Ribonuclease VapC and a 65-residue minibinder: a walk through successive substitutions

The target is Ribonuclease VapC, and the binder is a small designed protein of 65 residues.

Target sequence: MKALLDVNVLIALLDLNHVHHAKAMKWFQNNLNLGWATCPITENGCIRILSQPKYSNQLSISDAVQRLRTLVASPFYEFVPDGVSLHDSAAVNVSLLSGHRQLTDVYLLALAVNHNMRLATFDGGIPLAPVVGASQSNLVVI

Starting binder sequence: MSLKEKFLKAYANQLEAAKDSKEQLKYFDEYQKLFIEAIKKKLSPEEFKEVLKEKDRIEAEHEKQ

Computed backbone of the complex, before any changes:
Amino acid sequence: MKALLDVNVLIALLDLNHVHHAKAMKWFQNNLNLGWATCPITENGCIRILSQPKYSNQLSISDAVQRLRTLVASPFYEFVPDGVSLHDSAAVNVSLLSGHRQLTDVYLLALAVNHNMRLATFDGGIPLAPVVGASQSNLVVI
Amino acid sequence: MSLKEKFLKAYANQLEAAKDSKEQLKYFDEYQKLFIEAIKKKLSPEEFKEVLKEKDRIEAEHEKQ
């Protein structure tokens, strides 16, 4: 099953000096033949964080974008456009959200479900219940 | 385009984009090692030999520049 990379996994892959770079690369190597994906939210979020002055291994926007271009320059890559929404009760049951900190993770899991993908994340605490149709098969914790 | 041709086009384009920065070349090299192993699993031995030959040609042309 193809993996949609969350923002933090994408950051760890693009930053050679990230504390989790080796862990992310090992997982990526072992799962690369199944394919991987990004979406606008994960790409924009990754570039924004990597380019901030306070980021310890800061990259220019130009360099961060070029690293993203390298990551996606593969026939095993898929771009996933934003095709789900938190306002759509067929995709997300918002009554099961426990707070604002879950919103991006729940959105990305819903997007992965909609595309028959796994959300790849470092976070073992992402809730399945708010996402209509989600099962453990839609989540891989690195 | 064939899988071989897609890989080689992407390789040449990304090498060209990275060539003027040591850090971008280091990043490029790390990912290309993984991508070449992945495509090896999807190509015949004959197709993969052609990929390696053309990859070496692209690299050699870049070193002359």
């Amino acid at each position: 099953m193809k993996a949609l990379l969350d923002v933090n996994v994408l950051i760890a892959l693009l930053d050679l000096n990230h504390v989790h770079h080796a862990k992310a690369m090992k997982w990526f190597q072992n799962n690369l033949n199944l394919g991987w994906a990004t979406c606008p939210i994960t790409e924009n979020g990754c570039i924004r964080i990597l380019s901030q002055p306070k980021y310890s291994n800061q990259l220019s926007i130009s360099d961060a974008v070029q690293r993203l271009r390298t990551l996606v320059a593969s026939p095993f890559y898929e771009f996933v456009p934003d095709g789900v929404s938190l306002h759509d009760s067929a995709a997300v049951n918002v009554s099961l959200l426990s707070g604002h900190r879950q919103l991006t993770d729940v959105y990305l899991l819903a997007l992965a479900v909609n595309h028959n993908m796994r959300l790849a994340t470092f976070d073992g605490g992402i809730p399945l219940a708010p996402v209509v149709g989600a099962s453990q098969s839609n989540l891989v914790v690195i | 385009m064939s899988l071989k041709e897609k890989f080689l086009k992407a390789y040449a384009n990304q090498l060209e984009a990275a060539k003027d920065s040591k850090e971008q070349l280091k990043y490029f090299d790390e990912y290309q090692k993984l991508f070449i192993e992945a495509i090896k699993k999807k190509l015949s031995p004959e197709e993969f030999k052609e990929v390696l030959k053309e990859k070496d040609r692209i690299e050699a042309e870049h070193e002359k520049q």

The structures described here were computed, and every verdict on binding comes from computed interface scores rather than from experiments.

Step 1 took the starting design as the reference and made the substitution E30W. E30 sat on the binder's second helix, where it hydrogen-bonded to the target's H21 and lay against M25. E30W was predicted to make the binder bind the target much worse, so the starting design remained the reference. In the model, W30 lost both of those partners and leaned on the target's L16 instead. The likely problem was size: a broad indole ring may have been too bulky for this spot.

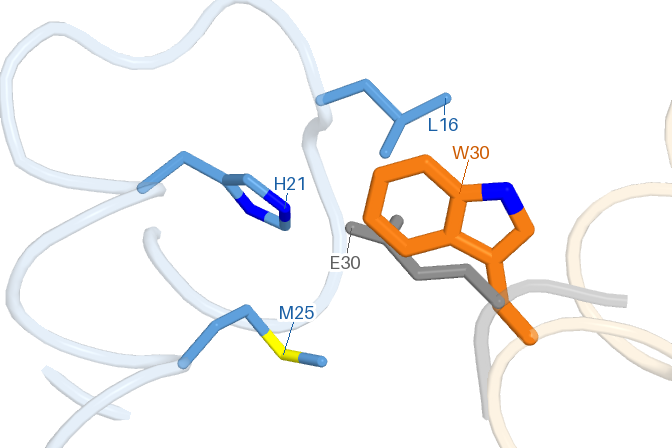
Close-up of E30W with the target's L16, H21 and M25; the old side chain is gray, the new one orange and the target's residues blue. Each close-up shows one of several predicted models, with close polar atoms joined by dashes; only those that persist from model to model count as bonds in the text.

Step 2 tried F35H, also on helix 2. F35 was buried among the target's F28, L32, W36, L71 and S74, a largely hydrophobic group. Due to F35H, the interaction was predicted to be undermined, and the reference did not change. H35 gained a hydrogen bond to S74 and touched P75 and F76, but it no longer reached F28, W36 or L71. A polar ring was probably a poorer match than phenylalanine for such greasy surroundings.

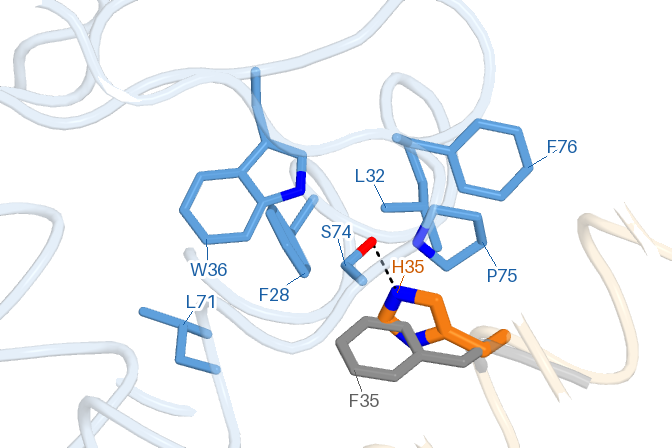
Close-up of F35H with the target's F28, L32, W36, L71, S74, P75 and F76.

Step 3 combined three substitutions, L3F + Q24I + I39Y. On helix 1, L3 rested on the target's P75. On helix 2, Q24 hydrogen-bonded to R67 and to the backbone of D63, while I39 only grazed F76. For the L3F + Q24I + I39Y variant, predicted affinity for the target fell far below that of the reference, which was kept. F3 and Y39 both touched P75 and F76, and Y39 also hydrogen-bonded to S74. I24 still lay against D63 and met Q66, but its hydrogen bonds were gone. Isoleucine's side chain cannot form such bonds, which may have contributed, though the three changes cannot be separated here.

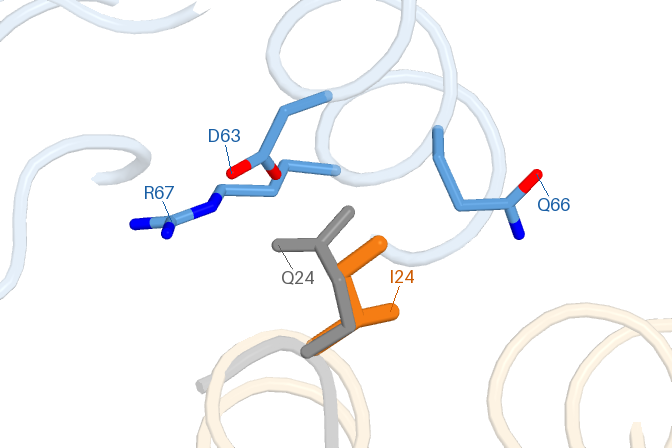
Close-up of Q24I, one of the three substitutions, with the target's D63, Q66 and R67.

Step 4 returned to F35, still surrounded by the target's F28, L32, W36, L71 and S74, and made it larger with F35W. Going by the predictions, I'd call F35W a loser for binding the target, and the reference stood. W35 kept most of its neighbors but exchanged W36 for P75, and the binder's Q24 lost its hydrogen bond to R67. The larger ring system probably fitted this space less well than a phenyl ring.

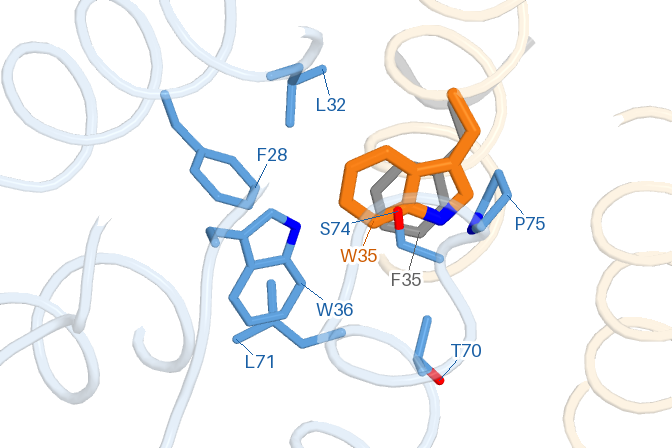
Close-up of F35W with the target's F28, L32, W36, T70, L71, S74 and P75.

Step 5 went back to position 30 with E30I. As before, the reference carried E30, bonded to the target's H21 and resting on M25. The binder bearing E30I was predicted to stick to the target better than the reference, so it became the new reference. I30 gave up H21 and M25 and settled against L16, the same residue W30 had met. A compact hydrophobic side chain seems to suit L16, and the lost hydrogen bond to H21 was evidently affordable in the model.

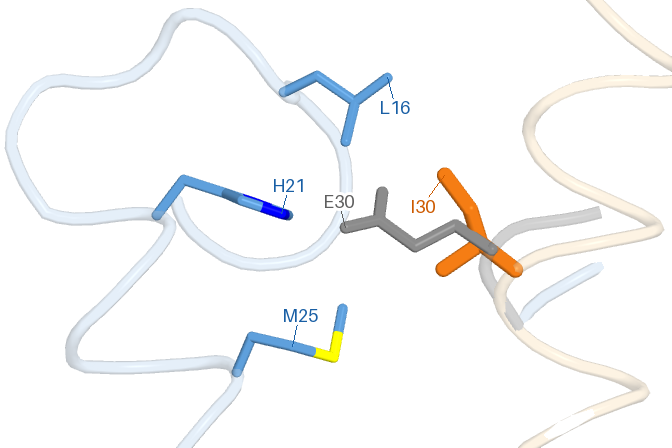
Close-up of E30I with the target's L16, H21 and M25.

Step 6 tested I39V on the E30I design. I39, toward the end of helix 2, made only marginal contact with the target's F76. I39V was predicted to make the binder bind the target no differently, and the reference was retained. V39 rested on F76 a little more firmly. The two side chains are both branched and hydrophobic and differ by a single carbon, which probably explains the small effect.

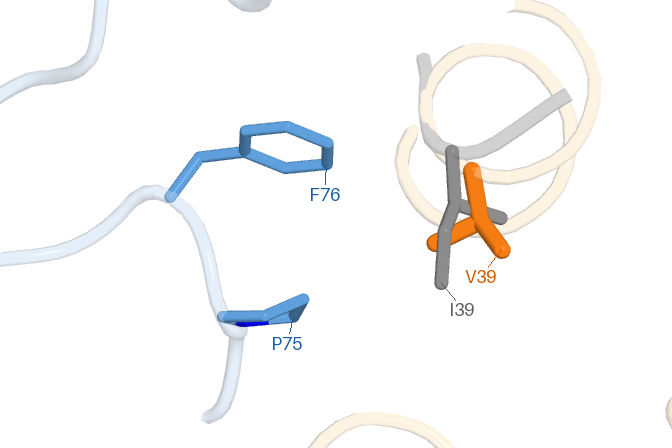
Close-up of I39V with the target's P75 and F76.

Step 7 moved to helix 1 with A10T. A10 was a small residue lying against the target's A73. Due to A10T, the interaction was predicted to be undermined, and the reference was unchanged. T10 still touched A73, while Q14, one turn along the binder's helix, lost its contact with R69. The local contacts explain little, but a larger, more polar side chain may have been less welcome beside A73.

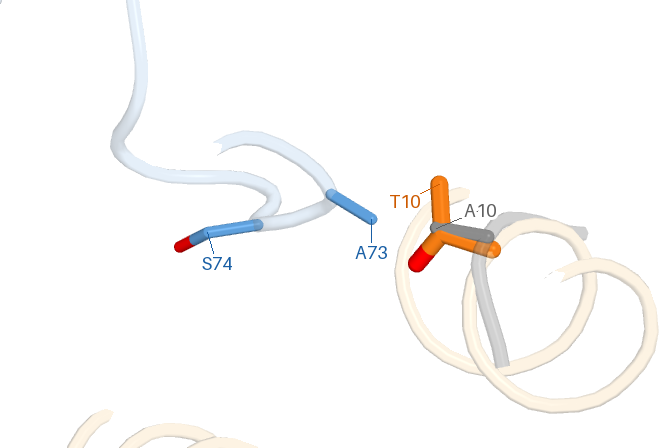
Close-up of A10T with the target's A73 and S74.

Step 8 replaced another helix 2 residue with L34Y. L34 was nestled among the target's M25, F28, Q29 and L32. For the L34Y variant, predicted affinity for the target fell relative to the reference, which stayed in place. Y34 held on to M25 and Q29 but lost F28 and L32. Tyrosine is bulkier than leucine and carries a polar hydroxyl, so it was probably a poorer partner for this mainly hydrophobic patch.

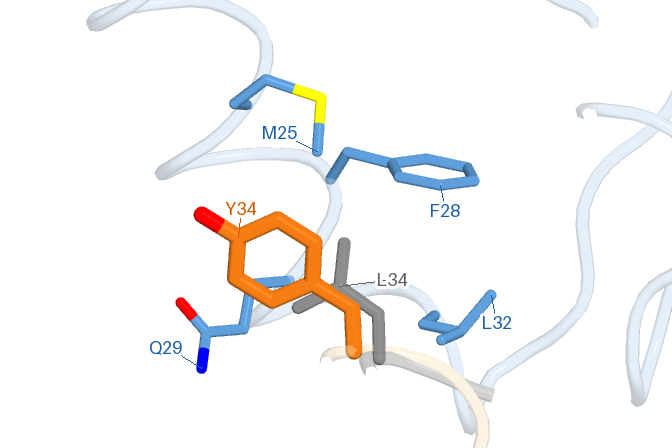
Close-up of L34Y with the target's M25, F28, Q29 and L32.

Step 9 asked what a ring would do at position 30 in the current reference, using I30F. I30 lay against the target's L16. On the predictions, I'd call I30F a clear loser for binding the target, by a large margin, and I30 was kept. F30 left L16 and turned to M25. Together with E30W, this suggests that aromatic side chains are too bulky for this position.

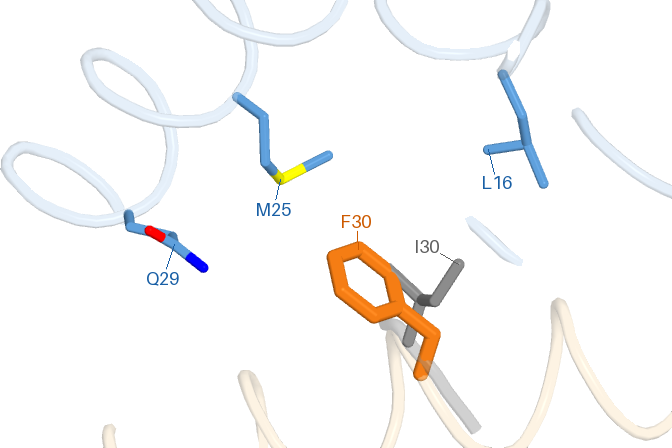
Close-up of I30F with the target's L16, M25 and Q29.

Step 10 tried L3M near the start of helix 1, where L3 rested on the target's P75. The binder bearing L3M was predicted to stick to the target about as well as the reference, and L3 was retained. M3 kept P75 and added F76, while the binder's Y31 lost its contacts with M25 and F28. Methionine and leucine are both hydrophobic and similar in size, so a near tie is unsurprising.

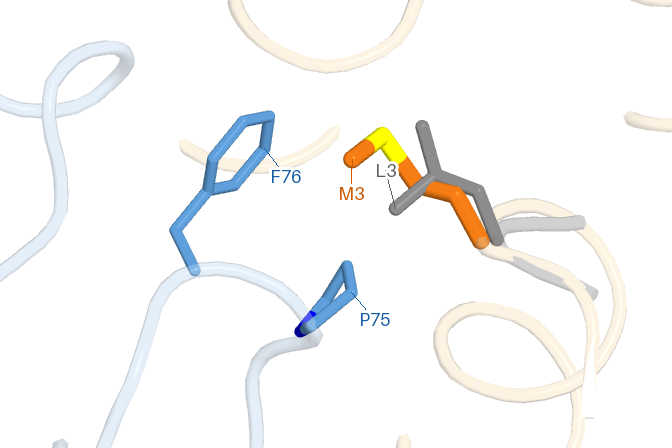
Close-up of L3M with the target's P75 and F76.

Step 11 changed a neighbor on the same helix with F7Y. F7 also lay against the target's P75. F7Y was predicted to make the binder bind the target worse, and the reference held. Y7 still met P75, so the direct contact does not account for the loss. The added hydroxyl may have been unfavorable in a hydrophobic setting, but that is a tentative reading.

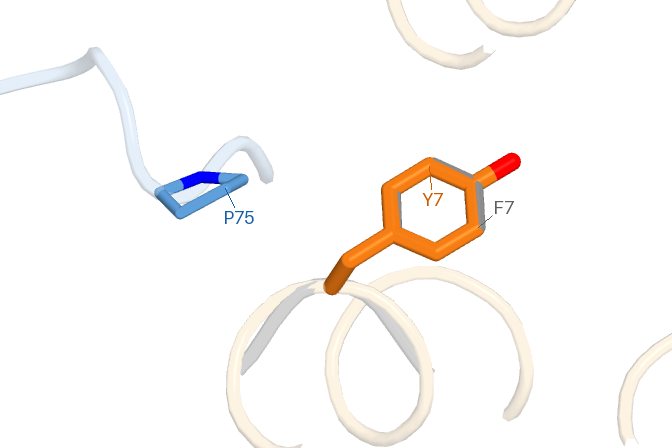
Close-up of F7Y with the target's P75.

Step 12 placed a long, charged side chain on helix 2 with A38R. A38 was tucked against the target's L32 and F76. Due to A38R, the interaction was predicted to be undermined, and A38 stayed. R38 kept both contacts and even added N33, so more contact did not mean a better prediction. A large positive side chain was probably less at ease beside L32 and F76 than a small neutral one.

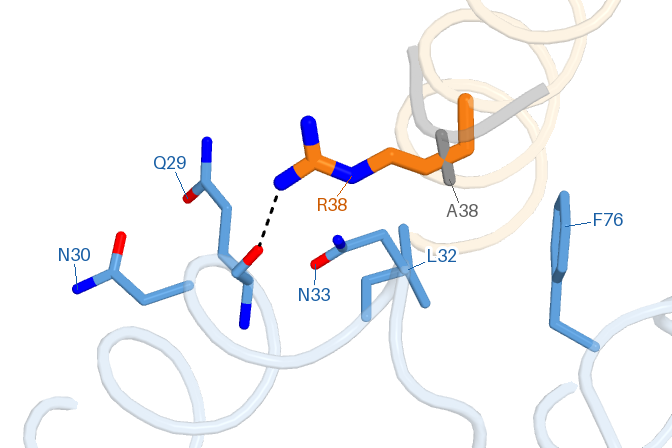
Close-up of A38R with the target's Q29, N30, L32, N33 and F76.

Step 13 removed a hydroxyl with Y27F. Y27, on helix 2, lay against the target's L16 and R67 and hydrogen-bonded to R67 and to the backbone of L16. For the Y27F variant, predicted affinity for the target stayed level with the reference, which was not replaced. F27 lost both hydrogen bonds but kept L16 and R67 and also reached L14 and T70. The aromatic ring, common to both residues, may matter more here than the hydroxyl.

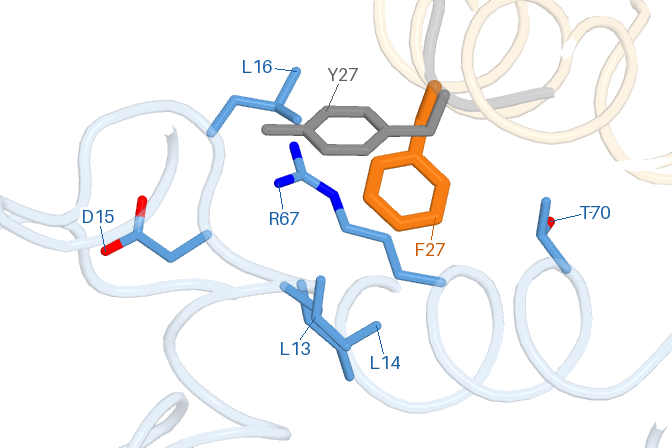
Close-up of Y27F with the target's L13, L14, D15, L16, R67 and T70.

Step 14 tried Q14F on helix 1. Q14 hydrogen-bonded to the target's Q66 and lay against R69 and A73. Judged by the predictions, I'd call Q14F a heavy loser for binding the target, and Q14 remained. The model could not place this variant on the target with any certainty, so no new contacts can be described. Phenylalanine cannot replace glutamine's hydrogen bond, which may be part of the reason.

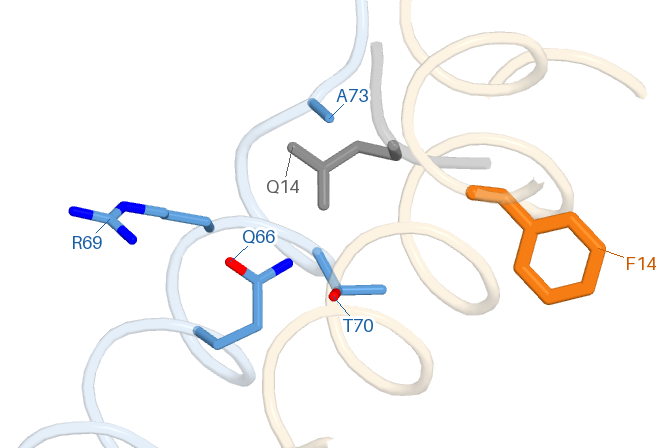
Close-up of Q14F, with the variant laid onto the earlier design's pose, beside the target's Q66, R69, T70 and A73.

Step 15 tested E23Y, near the start of helix 2. E23 formed a salt bridge with the target's R67. The binder bearing E23Y was predicted to stick to the target much worse than the reference, so E23 was kept. Y23 had no lasting contact with the target. Tyrosine carries no negative charge to pair with the arginine, and that loss probably hurt.

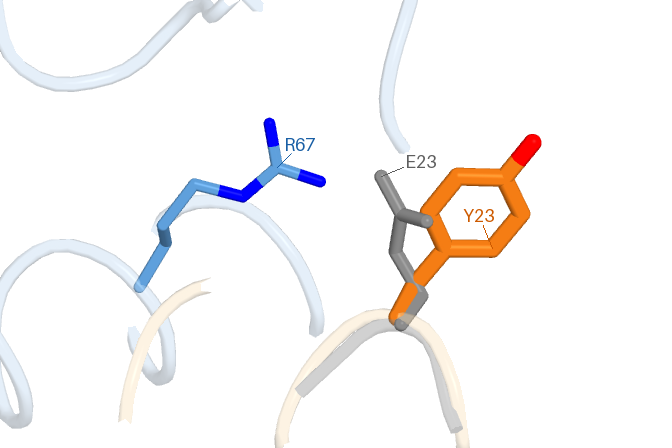
Close-up of E23Y with the target's R67.

Step 16 stripped position 35 of its side chain with F35G. In this reference, F35 touched the target's F28, W36, L71, A73 and S74. F35G was predicted to make the binder bind the target worse, and the reference was unaltered. G35 did little more than brush L32 and F76, and the binder's Q14 lost its hydrogen bond to Q66. Without a side chain, glycine could not fill the space the phenyl ring had occupied.

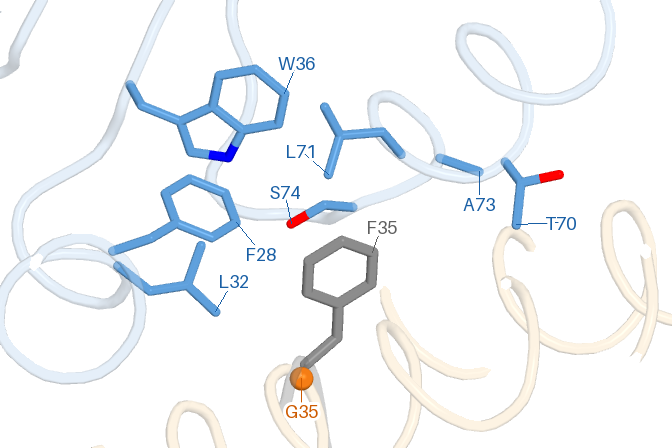
Close-up of F35G with the target's F28, L32, W36, T70, L71, A73 and S74.

Step 17 turned to Y31I on helix 2. Y31 hydrogen-bonded to the backbone of the target's L13 and lay against M25, F28, T70 and L71. Due to Y31I, the interaction was predicted to be reinforced, and this design became the reference. I31 gave up the hydrogen bond and F28 but kept M25, T70 and L71. Elsewhere, Q24 gained a hydrogen bond to D63, while E23 lost its salt bridge with R67. An aliphatic side chain probably suits M25 and L71 well.

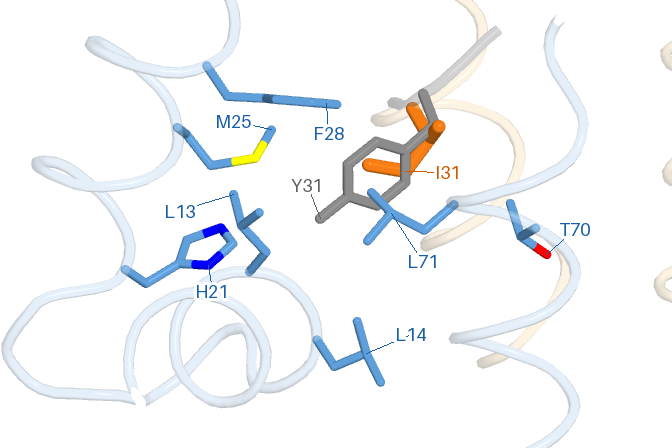
Close-up of Y31I with the target's L13, L14, H21, M25, F28, T70 and L71.

Step 18 combined A18T + I39V + K42E on the Y31I design. A18, on helix 1, had no lasting contact with the target. On helix 2, I39 skimmed F76 and K42 lay against it. For the A18T + I39V + K42E variant, predicted affinity for the target rose relative to the reference, and the design was carried forward. T18 now met Q66, V39 still only skimmed F76, and E42 kept F76 while hydrogen-bonding to N33. The backbone of the binder's A38 also hydrogen-bonded to N33. The new polar contacts may have helped. I39V had been neutral alone on an earlier reference, but the shares of the three cannot be separated.

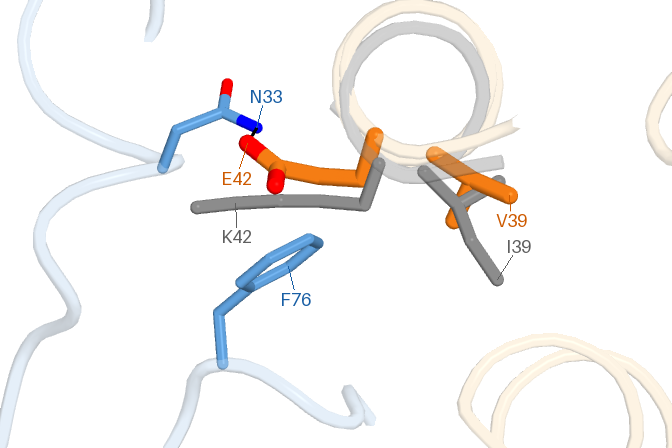
Close-up of K42E and I39V with the target's N33 and F76.

The best design overall was therefore the one from step 18, which differed from the start by A18T, E30I, Y31I, I39V and K42E. It was predicted to bind far better than the starting design.

Final binder sequence: MSLKEKFLKAYANQLEATKDSKEQLKYFDIIQKLFIEAVKKELSPEEFKEVLKEKDRIEAEHEKQ

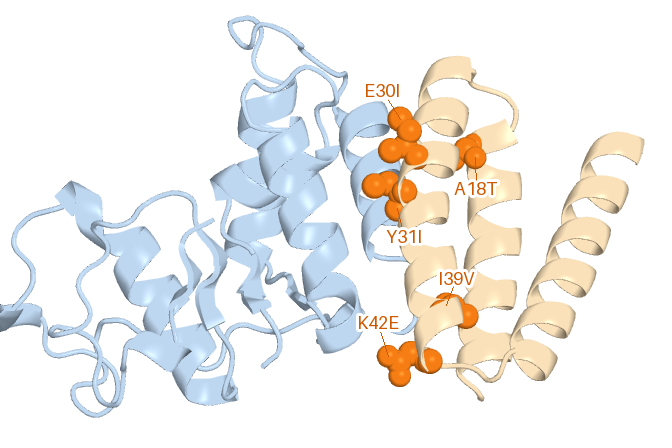
The whole final complex, with the target in pale blue, the binder in pale orange and the side chains that differ from the start as orange spheres.

Taken together, the predictions favor a binder whose second helix presents well-fitted hydrophobic side chains to the target. Position 35 carries much of this interface and wants phenylalanine among F28, L32, W36, L71 and S74; histidine, tryptophan and glycine all fared worse. Position 30 favors compact isoleucine against L16, and both aromatic replacements there were strongly disfavored. Isoleucine also suits position 31, beside M25, T70 and L71, while position 34 favors leucine over tyrosine. Position 27 accepted either tyrosine or phenylalanine, which points to an aromatic ring.

Polar partners matter at the edges. Position 14 favors glutamine, which can hydrogen-bond to Q66 and T70, and phenylalanine there was strongly disfavored. Glutamate was much preferred to tyrosine at position 23 near R67, although its salt bridge was absent from the later Y31I model, so its role is less certain. Glutamine at 24 can bond with D63, but its replacement was tested only alongside two other changes. Threonine at 18 and glutamate at 42 are promising for their contacts with Q66 and N33, with the same caution.

Where the binder meets A73, P75 and F76, the predictions favor modest side chains at some positions: alanine at 10 rather than threonine, and alanine at 38 rather than arginine. Position 7 prefers phenylalanine to tyrosine, while position 3 tolerates leucine or methionine and position 39 isoleucine or valine. The main things to avoid are bulky rings at position 30, polar or poorly sized replacements at 35, and the assumption that more contacts, or one more hydrogen bond, must mean stronger predicted binding.